Designing a minibinder for a phage gp6-like head-tail connector protein

A phenylalanine sits on an extended strand near the C-terminus of the target, a phage gp6-like head-tail connector protein from unclassified Sulfitobacter. All structures and binding outcomes here are computed, not measured.

Target: MEIMDEIAPAVTVEDFLAATHMPEGDAADRFAIEMALSAAEAMVTTATGRPLSERLCRFELPAGWATWSVPVLPVSSVEMVEAQNILGAWVELGAVAVLRDAYSAPVVELVPVTASRLRITVKAGYAENPLPQLRQAVILLAKEWFEAGIAVEDQGKLELSFGALRLIKQVRYRPAAQFGWVG

Starting binder: SLEAFLDEIRDKLKDELSEENLEDIFDAIRQIKKENPEYKNFTFSIHLPYDDDEDDYYVDVSYKPYDEYLNQ

Modelled complex:
Amino acid sequence: MEIMDEIAPAVTVEDFLAATHMPEGDAADRFAIEMALSAAEAMVTTATGRPLSERLCRFELPAGWATWSVPVLPVSSVEMVEAQNILGAWVELGAVAVLRDAYSAPVVELVPVTASRLRITVKAGYAENPLPQLRQAVILLAKEWFEAGIAVEDQGKLELSFGALRLIKQVRYRPAAQFGWVG
Amino acid sequence: SLEAFLDEIRDKLKDELSEENLEDIFDAIRQIKKENPEYKNFTFSIHLPYDDDEDDYYVDVSYKPYDEYLNQ
Repeated sequence: MEIMDEIAPAVTVEDFLAATHMPEGDAADRFAIEMALSAAEAMVTTATGRPLSERLCRFELPAGWATWSVPVLPVSSVEMVEAQNILGAWVELGAVAVLRDAYSAPVVELVPVTASRLRITVKAGYAENPLPQLRQAVILLAKEWFEAGIAVEDQGKLELSFGALRLIKQVRYRPAAQFGWVG
Repeated sequence: SLEAFLDEIRDKLKDELSEENLEDIFDAIRQIKKENPEYKNFTFSIHLPYDDDEDDYYVDVSYKPYDEYLNQ
């Protein structure tokens, strides 16, 4: 998955300070909180498959599948479908995709194409009011990381707290695993 | 071959599913192909069980057959 546009944070530093009842701190504290929130949002997005704010997501997949289960939820639209031609260049295809079940289990139905690879860009994530569990998981993780004083590059080594893990599991989207058989 | 295809599924899902679940998936795939001899091409969708609710452990396989040939 590749993010194609700038994304606004779902939890601001101001939101974090209000929710945790923490003092404002100095500029260094604010920067550390910002980095912790950015890392926590990325982790919660990956772990739940639910982008907390709306973005353009590009996926690369094998050509020739009749359906594609989108690994993120919700999906508001299919923005572009591209096929890789014999020269390796990406060529935009016309109306070859129909989106179904956008807010429950998004599936893209495809008109079959002759190509080696497909690239599909979707608009995904919550335009507003993400599930409360998502915001709370971000706040809990960011608070733990900020209070531990852990550098951003080391945050992937932290185990999820039981509280954050429980929130993630409550709302986790699990797309179907897909395999193509060509006879 | 079918066995190579099933091995690919096993390799990709072995950390998510038990061997019993994998064999149930393979039996479902074999049955789907047997029941749909008019189609040569399929997209199989394997719905993973929930990790934290062991009482609801079963694996569901859905499919979509198609006639068009994929290449290149």

The binder's first strand pairs with that target strand, while its helices cover the target's Phe179 and Trp181. Each variant mutates the binder and is compared with the parent sequence, the best design so far.

Variant 1. Problem: Describe the predicted binding consequence of tyrosine in place of Ser45, arginine in place of Ile46 and methionine in place of Tyr66. Solution: Decline, a large one. Ser45 and Tyr66 normally hydrogen-bond to the target's Gln178 and Gly64, and Ile46 rests against its Phe179. No reliable pose emerges, but a charge beside that ring is plausibly costly.

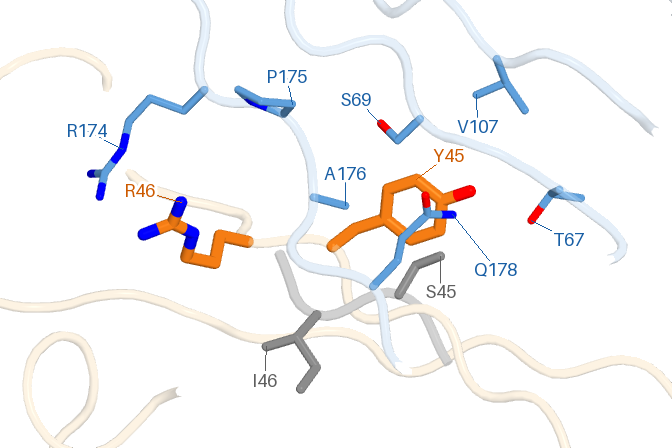
Arg46 and Tyr45 overlaid on the parent's pose near target Arg174, Ala176 and Gln178, with old side chains gray, new ones orange and target residues blue. In every panel, a dashed line is a polar contact in that particular model; the text counts only contacts that most of the models share.

Variant 2. Problem: Say what lysine in place of Glu8, tryptophan in place of Lys64 and valine in place of Leu70 do to the modelled interaction. Solution: They loosen it. Only Lys64, on the second strand, starts with substantial contact, against target Ala66 and Thr67. Tryptophan may fit poorly there, though the pose is too uncertain to tell.

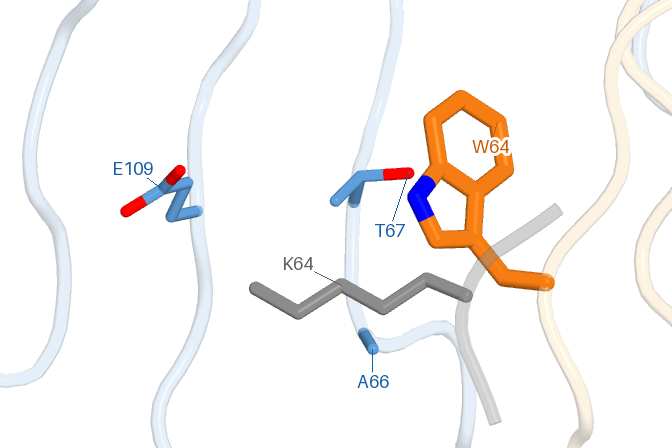
Tryptophan in place of Lys64, with target Ala66, Thr67 and Glu109.

Variant 3. Problem: Are isoleucine in place of Phe5, tryptophan in place of Pro49 and serine in place of Asn71 likely to strengthen binding? Solution: No, they probably weaken it greatly. Phe5, on the first helix, spans target Phe179, Gly180 and Trp181, which a smaller side chain may fail to cover. Pro49's backbone bonds to target Arg174. The new contacts are unresolved.

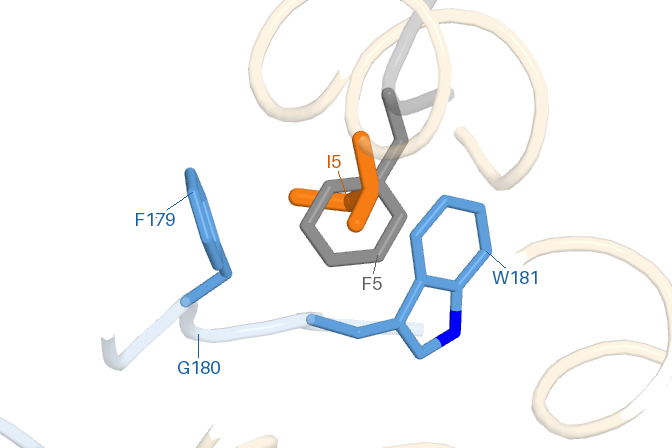
Isoleucine in place of Phe5, overlaid on the parent's pose by target Phe179, Gly180 and Trp181.

Variant 4. Problem: Sum up the expected binding effect of arginine in place of Leu2, tyrosine in place of Phe5 and methionine in place of Phe44. Solution: A steep decline. All three original residues lie against target Trp181. Added charge and polarity may disrupt this oily cluster, although no dependable pose confirms it.

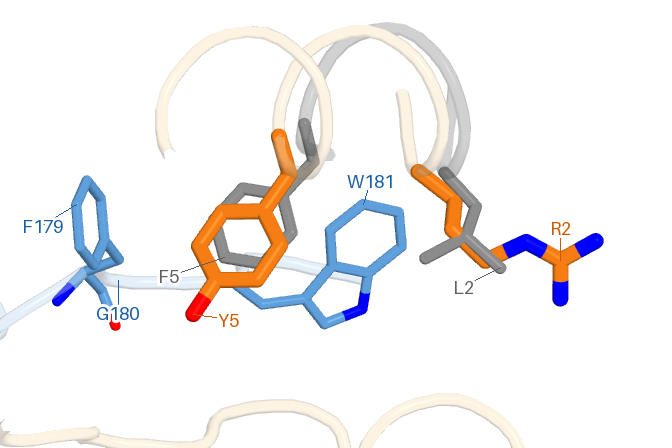
Tyr5 and Arg2 overlaid on the parent's pose by target Phe179, Gly180 and Trp181.

Variant 5. Problem: What do asparagine in place of Lys40, isoleucine in place of Ser45 and histidine in place of Gln72 do to the predicted interaction? Solution: They loosen it. In the parent sequence, Lys40 holds the target's terminal Gly183 and Ser45 bonds to its Gln178. Isoleucine cannot make that side-chain bond, but the uncertain pose leaves the cause open.

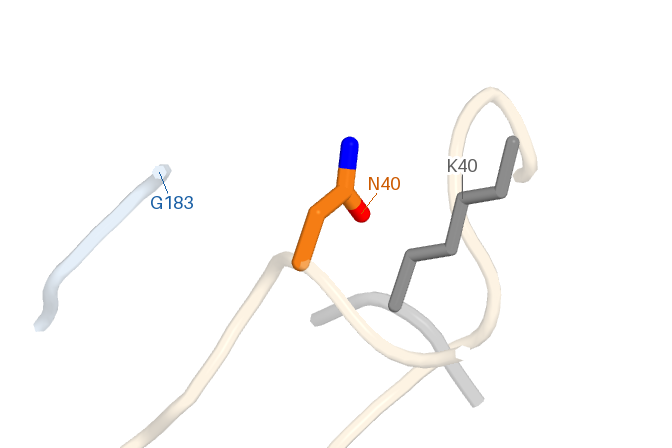
Asparagine in place of Lys40, with target Gly183.

Variant 6. Problem: Are glutamate in place of Lys12, glycine in place of Lys14 and aspartate in place of Glu19 likely to strengthen binding? Solution: No, they probably weaken it. Of the original residues, only Lys12 steadily touches the target, at Phe179. Glycine could destabilize the first helix, but no trustworthy pose is available.

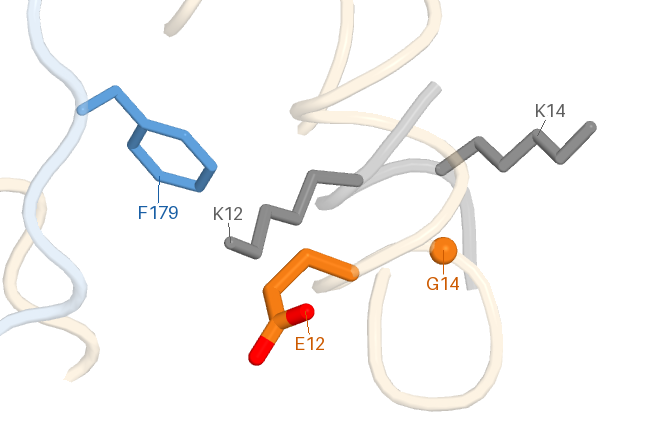
Glu12 and Gly14 replacing lysines, with target Phe179.

Variant 7. Problem: Describe the predicted binding consequence of aspartate in place of Glu16, asparagine in place of Thr43 and methionine in place of Leu48. Solution: Improvement, making this the parent sequence. Position 16 switches its salt bridge from target Arg174 to Arg172, which Tyr57 also reaches. Asn43 trades a hydrogen bond with the backbone of target Ala66 for contact with Trp65, while Met48 only grazes the target. No mutation can be credited alone.

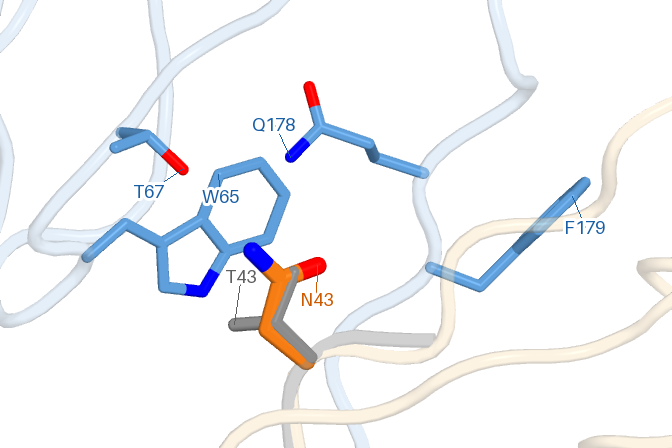
Asparagine in place of Thr43, with the old binder overlaid on the new pose by target Trp65, Thr67 and Gln178.

Variant 8. Problem: Say what histidine in place of Phe5, alanine in place of Phe44 and arginine in place of Ile46 do to the modelled interaction. Solution: They loosen it severely. Three hydrophobic side chains around target Phe179 and Trp181 become polar, tiny or charged. Lost packing is a reasonable inference, though the pose is unresolved.

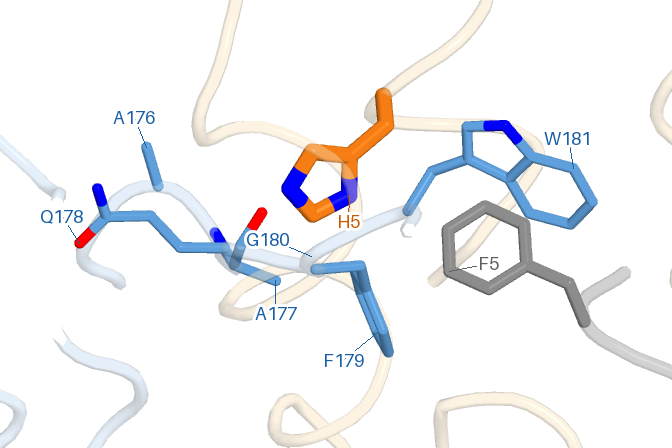
Histidine in place of Phe5, overlaid on the parent's pose by target Phe179, Gly180 and Trp181.

Variant 9. Problem: Are tryptophan in place of Lys12, isoleucine in place of Lys40 and tyrosine in place of Asn43 likely to strengthen binding? Solution: No, they probably weaken it greatly. The original residues meet target Phe179, Gly183 and Trp65, respectively. The new rings might crowd the interface, but no convincing pose emerges.

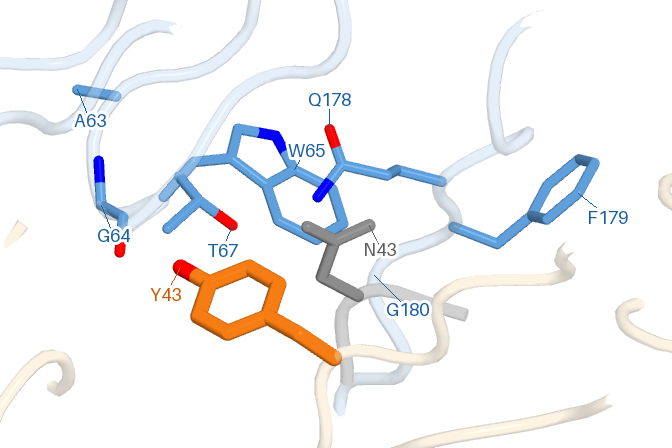
Tyrosine in place of Asn43, with target Trp65, Thr67 and Gln178.

Variant 10. Problem: Sum up the expected binding effect of leucine in place of Phe44 and glutamine in place of Asp67. Solution: Decline. Leu44 preserves the backbone pairing but leans on target Phe179 instead of Trp181, while position 67 loses a marginal contact. Hydrogen bonds to target Gly183 and Arg172 disappear as one to Gln178 appears. Leucine may fill this space less well.

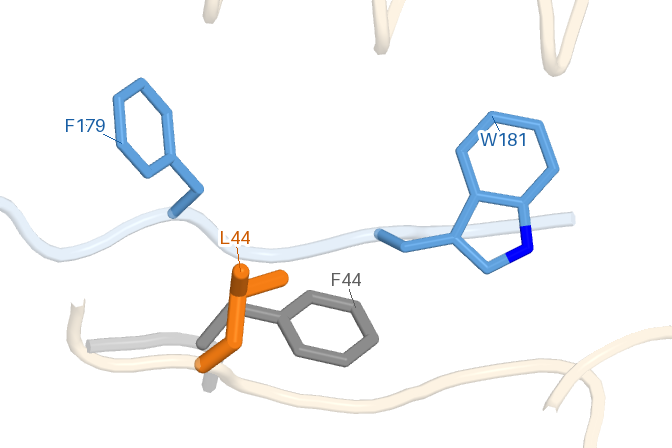
Leucine in place of Phe44, with target Phe179 and Trp181.

Variant 11. Problem: What do threonine in place of Asn43, alanine in place of Phe44 and glutamate in place of Leu70 do to the predicted interaction? Solution: They loosen it sharply. Threonine merely restores the starting residue beside target Trp65, whereas alanine removes a ring from Trp181. That cavity is a likely culprit, although the pose is unreliable.

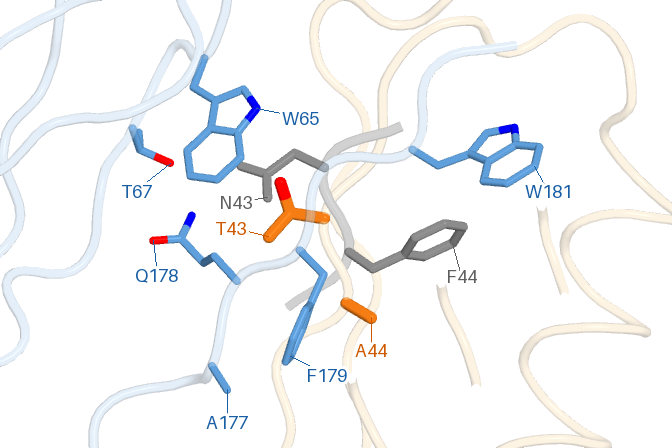
Thr43 and Ala44 overlaid on the parent's pose by target Trp65, Phe179 and Trp181.

Variant 12. Problem: Are tryptophan in place of Lys12 and threonine in place of Phe42 likely to strengthen binding? Solution: No, they probably weaken it. Trp12 touches target Phe179, as lysine does. Thr42 keeps the backbone bond to target Trp181 but no longer nestles against it, suggesting that strand pairing needs side-chain support.

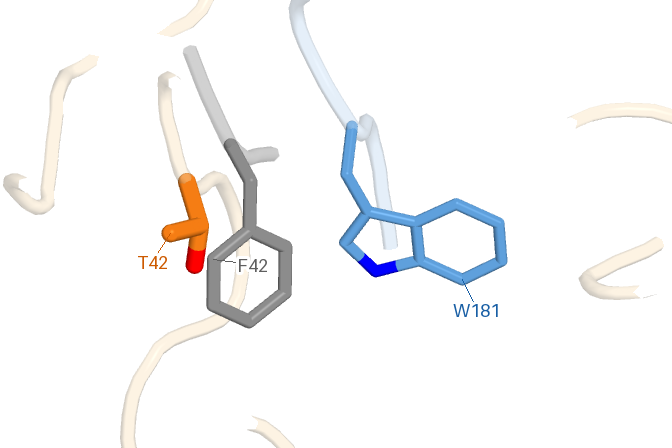
Threonine in place of Phe42, with target Trp181.

Variant 13. Problem: Describe the predicted binding consequence of glutamate in place of Lys12, leucine in place of Ser45 and phenylalanine in place of His47. Solution: Improvement, a large one, and all three carry forward. Where serine only brushes the target, Leu45 fits against Thr67, Val107, Ala176 and Gln178. Phe47 keeps target Ala176 and adds Ala105 and Pro175, while Glu12 stays on Phe179. Covering this largely nonpolar surface plausibly drives the gain, though the mutations are not separated.

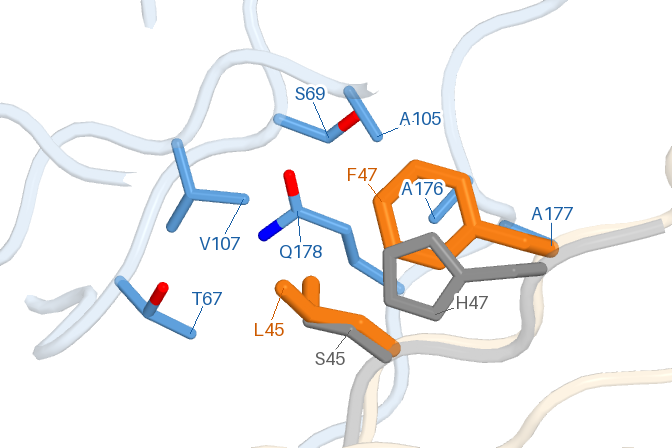
Leu45 and Phe47, with the old binder overlaid on the new pose by target Thr67, Ala105, Val107 and Ala176.

Variant 14. Problem: Say what alanine in place of Asp27 and phenylalanine in place of Gln72 do to the modelled interaction. Solution: They tighten it, giving a new parent sequence. Position 27, on the second helix, makes no lasting target contact either way. Terminal Phe72 retains glutamine's contacts with target Val113, Thr114 and Ala115, adding Ala83, Gln84, Asn85, Val91 and Leu93. Burying the ring is the likelier explanation.

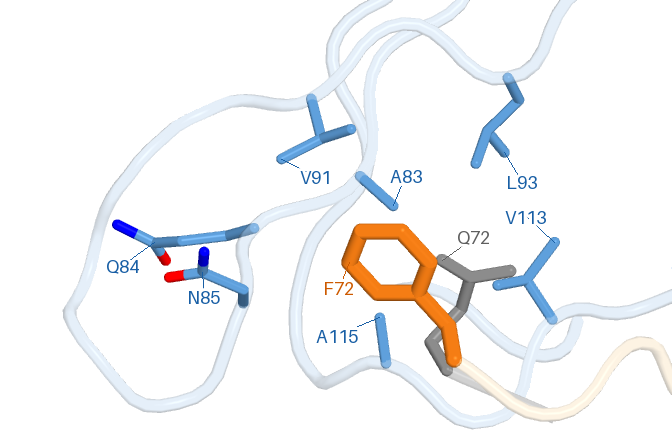
Phenylalanine in place of Gln72, with target Ala83, Val91, Leu93 and Val113.

Variant 15. Problem: Are asparagine in place of Phe5, arginine in place of Lys33 and phenylalanine in place of Tyr66 likely to strengthen binding? Solution: No, they probably weaken it. Asn5 keeps target Trp181 but abandons Phe179 and Gly180, and Arg33 scarcely reaches Trp181, which lysine lies against. Phe66 preserves contact with target Ala66 and Pro112, so the helix mutations seem more responsible.

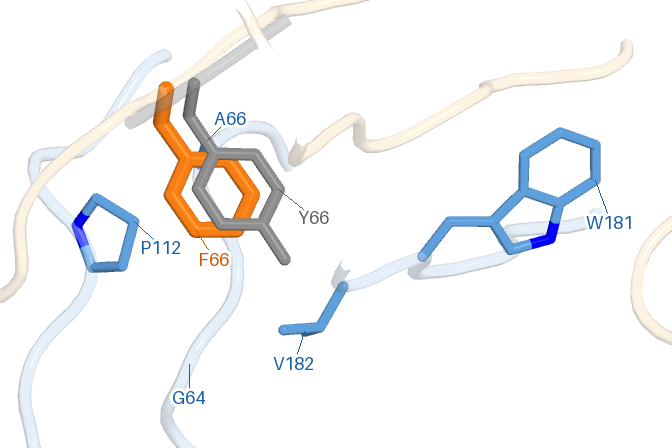
Phenylalanine in place of Tyr66, with target Gly64, Ala66 and Pro112.

Variant 16. Problem: Sum up the expected binding effect of leucine in place of Phe42, tyrosine in place of Asn43 and threonine in place of Phe72. Solution: A large decline. Leu42 loses its packing against target Trp181, and Thr72 vacates the pocket around Val91 and Leu93. Tyr43 retains most of asparagine's contacts, which points toward the two missing phenylalanines.

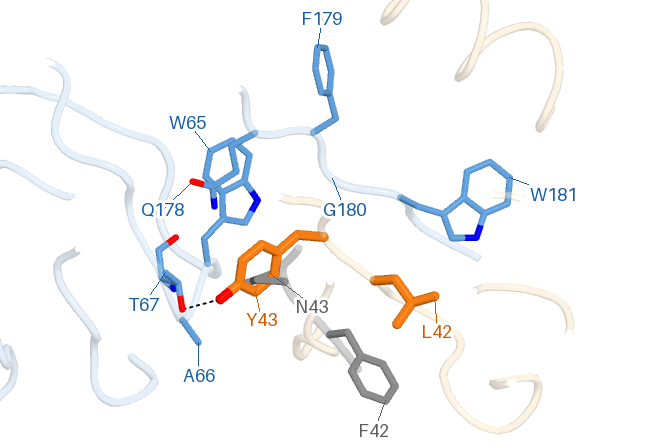
Tyr43 and Leu42, with target Trp65, Thr67 and Trp181.

Variant 17. Problem: What do tryptophan in place of Leu13, tyrosine in place of Asn41 and phenylalanine in place of Tyr66 do to the predicted interaction? Solution: They loosen it greatly. Trp13 adds target Ala177 to its Phe179 contact, and Phe66 keeps its neighbours. Tyr41 loses the hydrogen bond to target Gly183, and Asn43 loses one to Thr67. These losses may contribute but hardly explain so large a drop.

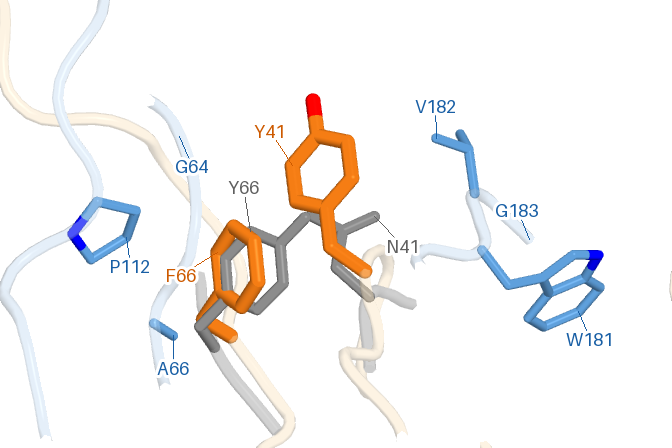
Phe66 and Tyr41, with target Ala66, Pro112, Val182 and Gly183.

Variant 18. Problem: Are proline in place of Glu68 and glutamine in place of Phe72 likely to strengthen binding? Solution: No, they probably weaken it greatly. Gln72 just skims target Thr114, giving up phenylalanine's pocket. Position 68 shifts its faint contact from target Val111 and Pro112 to Val182, so proline may also redirect the tail.

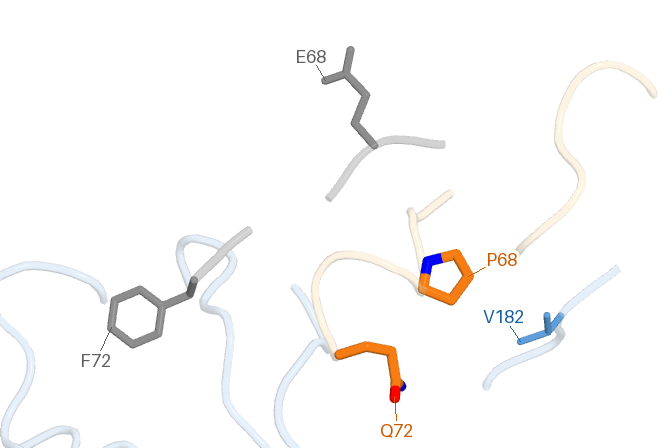
Pro68 and Gln72, with the old binder overlaid on the new pose by target Val182.

The best design is variant 14, which includes the mutations of variants 7 and 13. Its interface is confidently modelled, and its predicted binding far exceeds the starting binder's.

Final binder: SLEAFLDEIRDELKDDLSEENLEDIFAAIRQIKKENPEYKNFNFLIFMPYDDDEDDYYVDVSYKPYDEYLNF

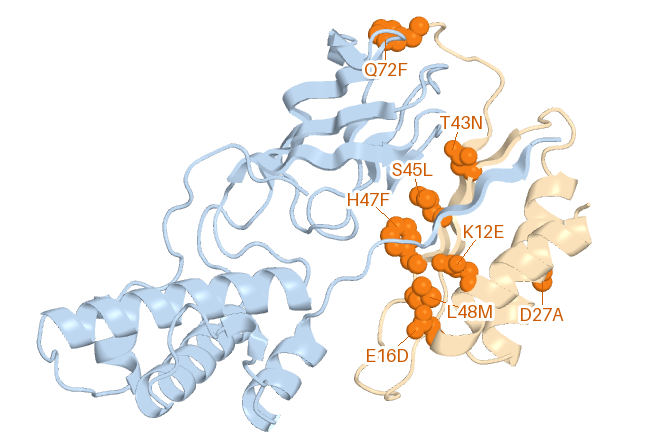
The final complex, target pale blue and binder pale orange, with side chains that differ from the start as orange spheres.

The predictions favor a binder strand paired with the target's C-terminal strand through the backbones of positions 40, 42, 44 and 46. Around target Phe179 and Trp181, they favor phenylalanines at binder positions 5, 42 and 44, alongside aliphatic Ile9, Leu13 and Ile46. Leucine at 45 and phenylalanine at 47 suit the surface around target Val107 and Ala176, and phenylalanine at 72 suits the pocket by Val91 and Leu93.

Polar contacts edge the modelled interface: binder Asn41 and Asn43 hydrogen-bond to the target backbone, while Asp16 and Lys64 form salt bridges with target Arg174 and Glu109. The predictions discourage replacing the interface phenylalanines with smaller or more polar residues, or putting arginine at 46. Because mutations always come in groups, each single-position preference remains an inference.